Biochemist: The target is alr1796, a cyanobacterial UPF0102 protein, with this sequence: MSHLNIANLGEDFVAQWLQSTGWIILHRQFSCRWGEIDIIAQHTRNNQESILAFVEVKTRSPGNWDDGGRGAITLKKQAKIERTAKIFLAKYPDKAEYICRFDVAIVAYQGISQQDHAAIGEYKFQLQEYIPAAFDCLIY

The starting minibinder is: RRSIEEIYLDLAEIFREDREENGGDDEDDAEVIEEIIIEVFGKPPDEATRSRLKAAIREVLAQ

Predicted complex (target, then binder):
Amino acid sequence: MSHLNIANLGEDFVAQWLQSTGWIILHRQFSCRWGEIDIIAQHTRNNQESILAFVEVKTRSPGNWDDGGRGAITLKKQAKIERTAKIFLAKYPDKAEYICRFDVAIVAYQGISQQDHAAIGEYKFQLQEYIPAAFDCLIY
Amino acid sequence: RRSIEEIYLDLAEIFREDREENGGDDEDDAEVIEEIIIEVFGKPPDEATRSRLKAAIREVLAQ
């Protein structure tokens, strides 16, 4: 059993990237009985309506997986994310005035093995793609 | 720009979806209602909140 969770590190990377591009992270790993959302972030400051993004992070292994899972989220997973987002908005009703969006972030990692002082849980992450509005919030 | 009423309708829809996926009797229904309230409000449920959600559930189930 590994103490290191690559998926969590990938989520950390995406959260930091979002912050560096002007987003405020409201929640990490928001979960309930009906599902979970990796990152919930808001972006205000365009003289426009604020955006609330529910972000799913997909972390790819070094094997460089090209086509499968190019941001595709099954309808079942989309429904779980949607239900969880509704719970969040009920819990924080002042956020319901934001424009809600469901985003997907695809990150890749590789171990940095610099010999023996190595890579004590260290990985190099790169954002491969950030897909705003990756799916619509549907009622099915 | 969601009203309080629309929020409760969303929660009622989550209740309906849970019931459709998992099946349930009256005891299961009560447990799901409590879980929704606890998750959203984070405090011991009060009767006003419970009544409001139950009313929204009746509306969603009746269309």
């Amino acid at each position: 059993m590994s103490h290191l969770n690559i998926a969590n590190l990938g989520e950390d990377f995406v959260a930091q990237w979002l912050q560096s591009t002007g987003w405020i992270i409201l929640h990490r790993q928001f979960s309930c009985r009906w599902g979970e959302i990796d990152i919930i972030a808001q972006h205000t400051r365009n003289n426009q309506e604020s955006i609330l993004a529910f972000v799913e992070v997909k972390t790819r292994s070094p094997g460089n997986w090209d086509d499968g899972g190019r941001g595709a989220i099954t309808l079942k997973k989309q429904a779980k994310i949607e239900r969880t987002a509704k719970i969040f908005l009920a819990k924080y009703p002042d956020k319901a005035e934001y424009i809600c969006r469901f985003d997907v972030a695809i990150v890749a990692y590789q171990g940095i093995s610099q010999q023996d002082h190595a890579a004590i849980g260290e990985y190099k992450f790169q954002l491969q793609e950030y897909i705003p509005a990756a799916f619509d919030c549907l009622i099915y | 720009r969601r009203s309080i009423e629309e929020i409760y309708l969303d929660l009622a829809e989550i209740f309906r979806e849970d019931r459709e996926e998992n099946g349930g009797d009256d005891e299961d229904d009560a447990e799901v209602i409590e879980e929704i309230i606890i998750e959203v409000f984070g405090k011991p449920p009060d009767e006003a909140t419970r009544s409001r959600l139950k009313a929204a559930i009746r509306e969603v189930l009746a269309q």

How does it sit?

Structural biologist: Its first two helices lie against a target helix and the nearby loop bearing Arg33 and Trp34. The binder's Ile7, Leu11, Ile14, Ile36 and Val40 cover a patch formed by the target's Trp34, Ile87 and Ala90, flanked by salt bridges to Arg33 and Arg83. All the structures and binding effects here come from prediction, not from laboratory measurement.

Biochemist: Asp10, in the binder's first helix, rests against the target's Lys86. Does Asp10Leu improve, impair or maintain binding?

Structural biologist: It likely improves it, and this mutant becomes the reference. Leu10 reaches the target's Leu89 and Ala90, nonpolar neighbors that probably suit it better than they suit a carboxylate. The binder's Leu11 leaves Ala90, while its Arg1 and Arg2 engage the target's Asp94 and Pro93, respectively.

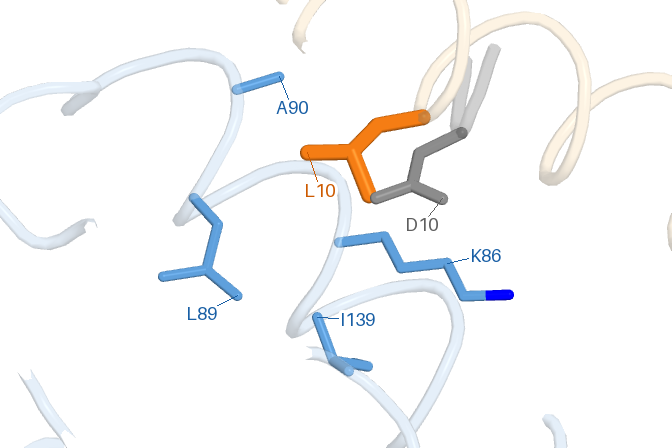
Asp10Leu beside the target's Lys86, Leu89 and Ala90, with the old side chain gray, the new one orange and target residues blue. In every panel, a dashed line is a polar contact in that particular model; a bond that most other predictions lack is treated as absent in the text.

Biochemist: Val32, in the second helix, only grazes the target's Arg33 and Trp34. Should I prioritize Val32Leu?

Structural biologist: There's no particular reason to; predicted binding is unchanged. Leucine settles against Trp34, but the binder's Val40 loses touch with the target's Ile87, perhaps offsetting that gain.

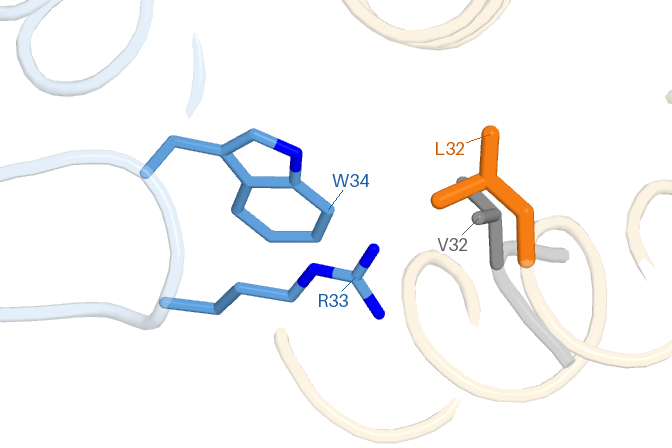
Val32Leu with the target's Arg33 and Trp34.

Biochemist: Lys43, in a binder loop, has no lasting contact with the target. What is the expected effect of Lys43Arg?

Structural biologist: Essentially none. Arginine keeps the charge and finds no stable partner either.

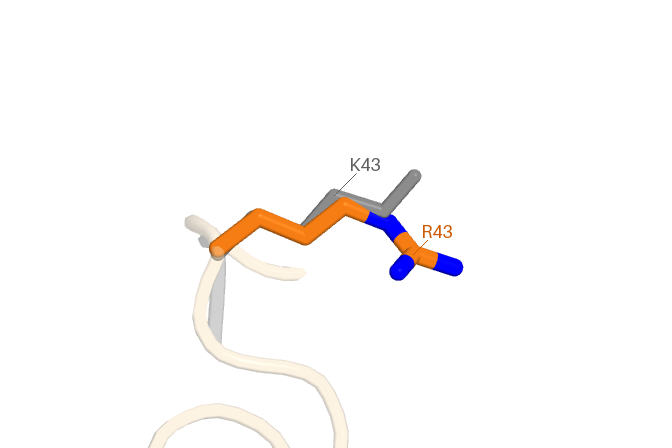
Lys43Arg, with no target residue near enough to show.

Biochemist: The binder's Arg1 now forms a salt bridge with the target's Asp94. Is Arg1Ser likely to gain or lose affinity?

Structural biologist: Likely neither. Serine hydrogen-bonds to Asp94 instead, which may be an adequate substitute. The reference keeps arginine.

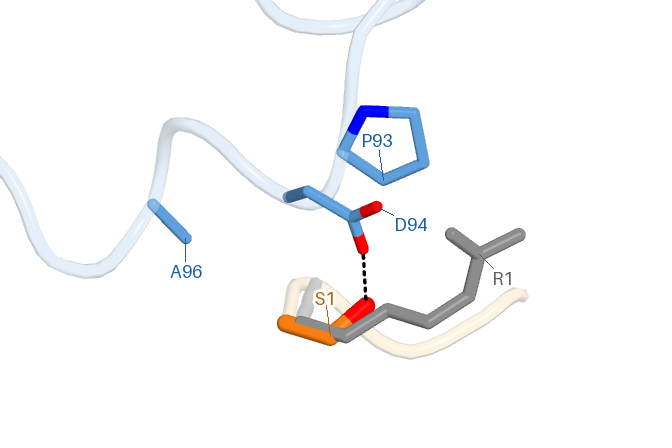
Arg1Ser near the target's Pro93, Asp94 and Ala96.

Biochemist: Glu35, in the second helix, lies against the target's Arg33 and pairs with its charge. Would Glu35Asp loosen the grip?

Structural biologist: No, the modelled grip stays about the same. Aspartate preserves both the packing and the salt bridge, so a shorter acid apparently suffices.

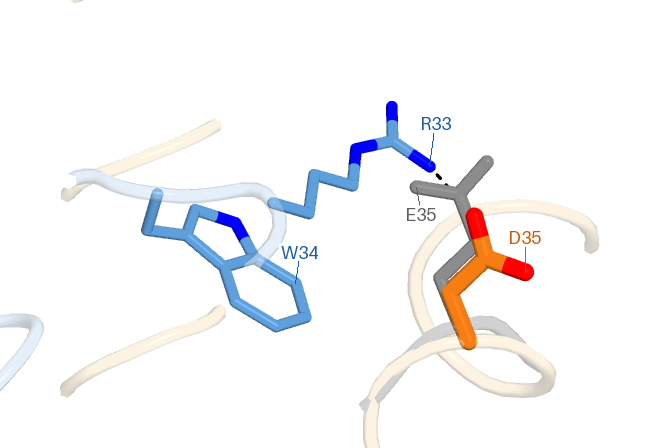
Glu35Asp with the target's Arg33 and Trp34.

Biochemist: In the reference, Glu17 of the first helix leans on the target's Arg83 and forms a salt bridge with Lys86. How would you estimate Glu17Ser?

Structural biologist: It likely improves binding, and we carry it forward alongside Leu10. Serine gives up the salt bridge but nestles against Arg83 and hydrogen-bonds to it. The binder's Glu21 and Glu35 gain contact with the target's Lys76 and Trp34, respectively, though its Asp18 loses a hydrogen bond to Trp34. A small side chain may let the helices seat better.

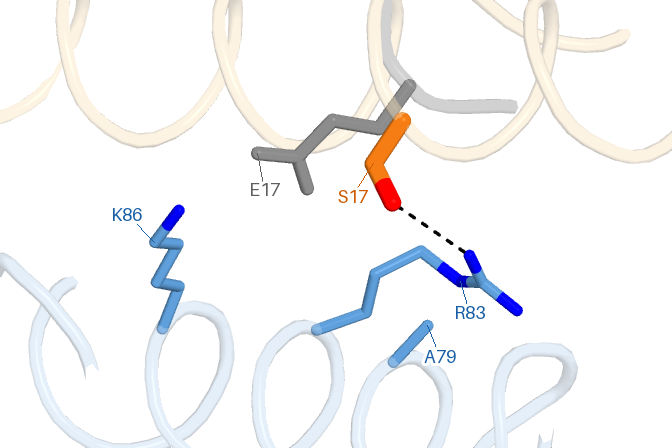
Glu17Ser with the target's Ala79, Arg83 and Lys86.

Biochemist: In this new reference, Arg1 touches the target's Pro93 as well as pairing with Asp94. Is Arg1Ser worth prioritizing here?

Structural biologist: Not especially; computed binding holds. This time serine merely brushes that target loop, which suggests the salt bridge is dispensable. Arg1 stays.

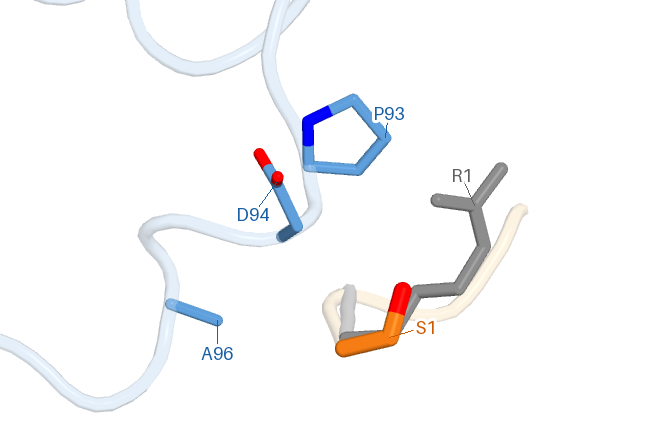
Arg1Ser in the Ser17 background, near the target's Pro93, Asp94 and Ala96.

Biochemist: The binder's Arg2 lies on the target's Pro93 and Ala96. Its backbone hydrogen-bonds to Pro93's, and it also bonds to the backbone of Tyr140. What should I expect from Arg2Ser?

Structural biologist: It's expected to diminish binding. Serine keeps no stable contact, and neighboring Arg1 loses Pro93 and Asp94 too. Arginine's long reach probably anchors this end of the binder.

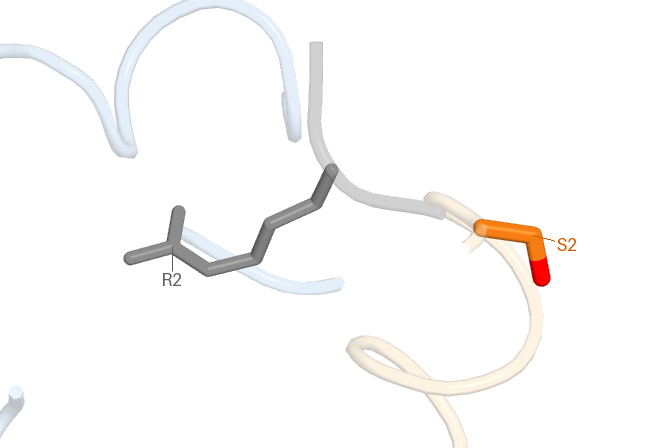
Arg2Ser, with the old binder overlaid on the new pose and no target residue near enough to show.

Biochemist: Ile14, in the first helix, sits among the target's Trp34, Arg83, Lys86 and Ile87. Does Ile14Leu gain or lose affinity?

Structural biologist: Affinity probably holds. Leucine meets the same residues, as one might expect of an equally nonpolar isomer. Nearby contacts shuffle, with the binder's Leu11 replacing Leu10 against the target's Ala90, but we keep Ile14.

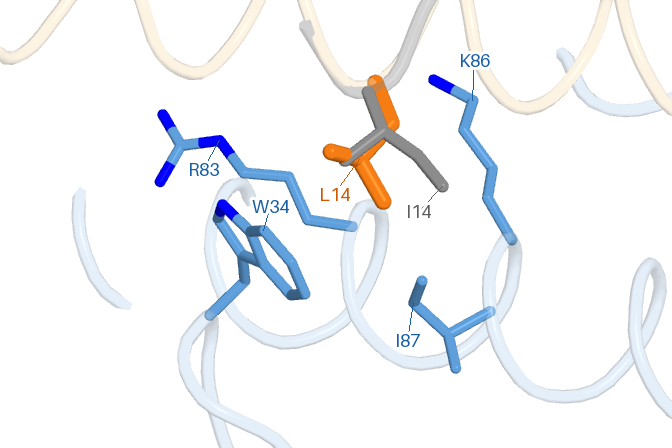
Ile14Leu among the target's Trp34, Arg83, Lys86 and Ile87.

Biochemist: Glu31, in the second helix, just skims the target's Arg33. Would a Glu31Met mutant lose grip?

Structural biologist: No, its predicted grip is much the same. Methionine finds nothing to hold, and the glutamate seems to contribute little anyway.

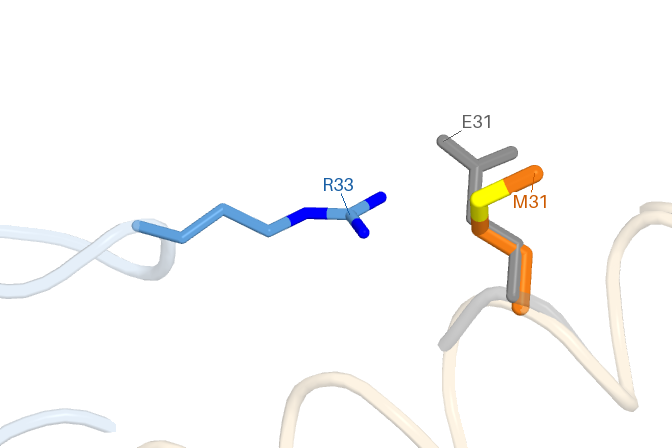
Glu31Met near the target's Arg33.

Biochemist: Back to the binder's Ser17, tucked against the target's Arg83 and hydrogen-bonded to it. Is Ser17Trp better, worse or neutral?

Structural biologist: It likely impairs binding severely. Tryptophan contacts the target's Trp34 and Arg83, but the hydrogen bond goes, as do the contacts Glu21 and Glu35 gain with serine present. Since serine also beats glutamate, I infer that this spot favors a small residue.

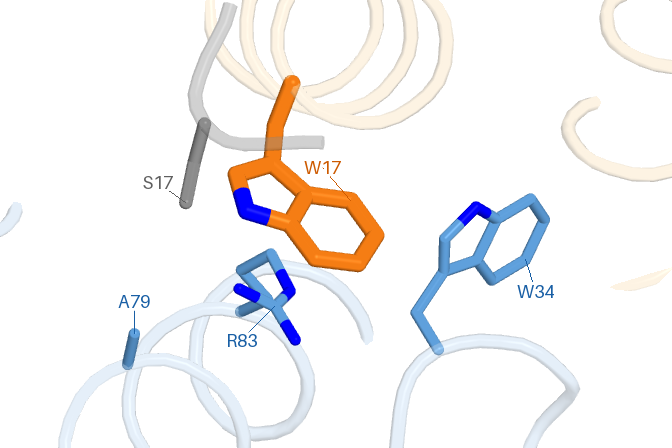
Ser17Trp with the target's Trp34, Ala79 and Arg83.

Biochemist: Ile7, early in the first helix, rests on the target's Ala90 and Pro93. Should Ile7Trp be a priority?

Structural biologist: No, predicted binding falls sharply. Tryptophan stays on Ala90 and hydrogen-bonds to its backbone, but loses Pro93. Arg1 and Arg2 also lose interactions with that target loop, so the large ring may displace the binder's N-terminus.

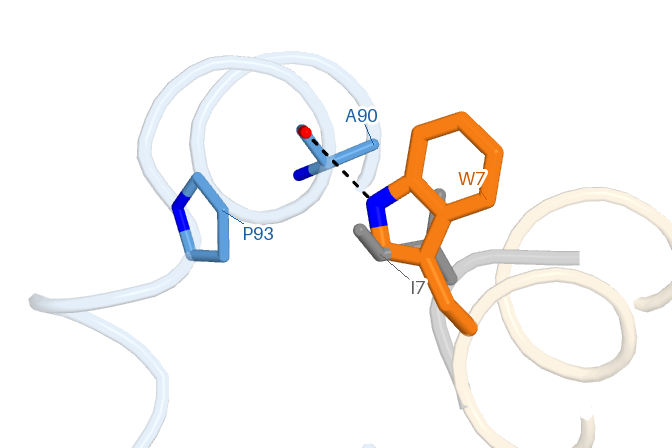
Ile7Trp with the target's Ala90 and Pro93.

Biochemist: The binder's Glu21 touches the target's Lys76 and makes a salt bridge with Arg83. What's the expected effect of Glu21Ala?

Structural biologist: No appreciable effect. Alanine hardly reaches Arg83, so those contacts seem expendable, perhaps because water competes well for exposed charges. Glu21 remains in the reference.

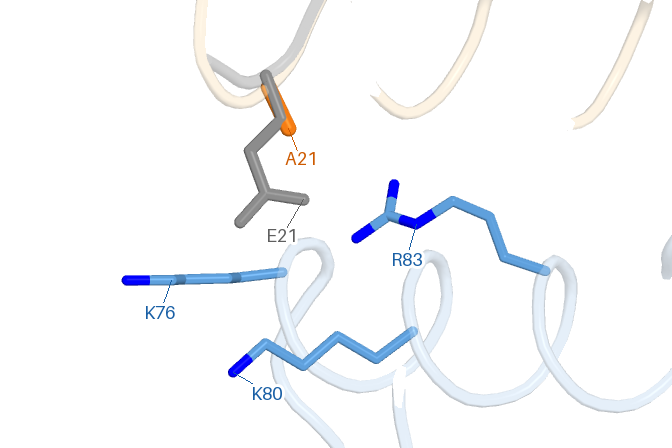
Glu21Ala near the target's Lys76, Lys80 and Arg83.

Biochemist: Ile14 has the target's Arg83 and Lys86 as neighbors, along with Trp34 and Ile87. Would Ile14Asp gain affinity or lose it?

Structural biologist: It's predicted to lose a great deal. Aspartate forms salt bridges with both basic residues, but contact with Ile87 disappears, the pose shifts, and Arg1 and Arg2 lose their links to Pro93. With leucine tolerated, the likely need is nonpolar bulk; burying a carboxylate is costly.

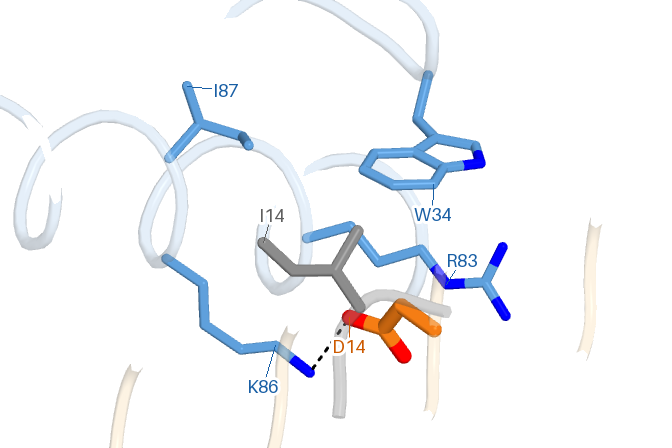
Ile14Asp among the target's Trp34, Arg83, Lys86 and Ile87.

Biochemist: Arg2 packs against the target's Pro93 and Ala96 and bonds to the backbones of Pro93 and Tyr140. Would Arg2His loosen the grip?

Structural biologist: Yes, the modelled grip loosens greatly. Histidine retains the packing but not the hydrogen bonds, and Arg1 again lets go of the loop. Serine lacks those bonds too, suggesting they matter, though the contacts don't explain why histidine fares worse.

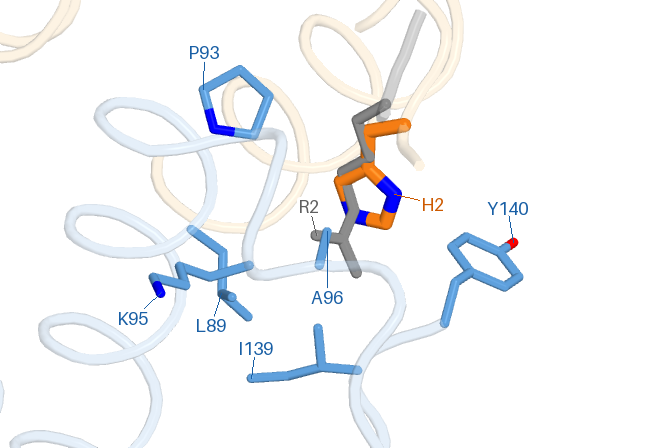
Arg2His with the target's Pro93, Ala96 and Tyr140.

Biochemist: Arg1 still touches the target's Pro93 and pairs with Asp94. Does Arg1Trp improve, impair or maintain binding?

Structural biologist: It likely impairs it. Tryptophan lies against both residues without a salt bridge. Serine does fine without one, so the bulky ring is the likelier problem, though the contacts don't show how.

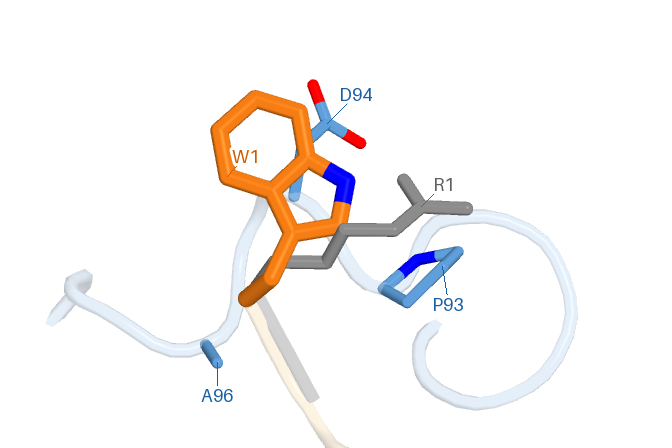
Arg1Trp near the target's Pro93, Asp94 and Ala96.

Biochemist: Which design comes out best overall?

Structural biologist: Asp10Leu/Glu17Ser. It is predicted to bind far better than the start, with a confidently modelled interface. Its sequence is: RRSIEEIYLLLAEIFRSDREENGGDDEDDAEVIEEIIIEVFGKPPDEATRSRLKAAIREVLAQ

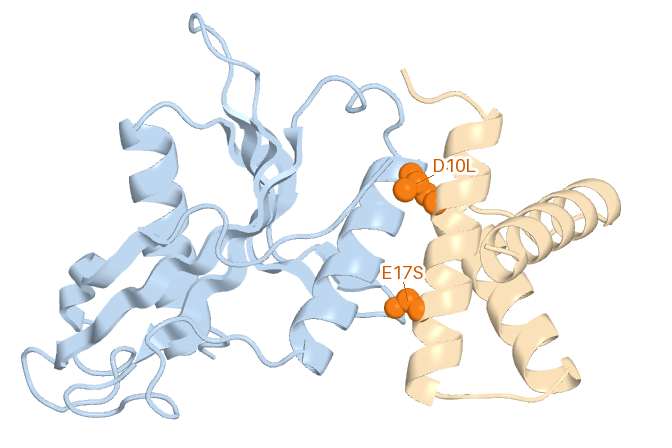
The final complex, with the target pale blue, the binder pale orange and the mutated side chains as orange spheres.

Biochemist: So what does this target want from a binder?

Structural biologist: The predictions favor a nonpolar face on the first helix: Ile7 against the target's Ala90 and Pro93, Leu10 against Leu89 and Ala90, and isoleucine or leucine at position 14 against Trp34 and Ile87. They also favor a small polar residue at 17, beside the target's Arg83, and arginine at 2, linking the Pro93 loop to Tyr140. The binder's Ile36, Glu39 and Val40 complete the interface, though no mutation probes them.

Binder positions 21, 31, 32, 35 and 43 tolerate the changes tried, and position 1 accepts serine. The predictions argue against tryptophan at 1, 7 or 17, serine or histidine at 2, and aspartate at 14. Although this target surface is rich in arginine and lysine, a good fit appears to count for more than extra salt bridges.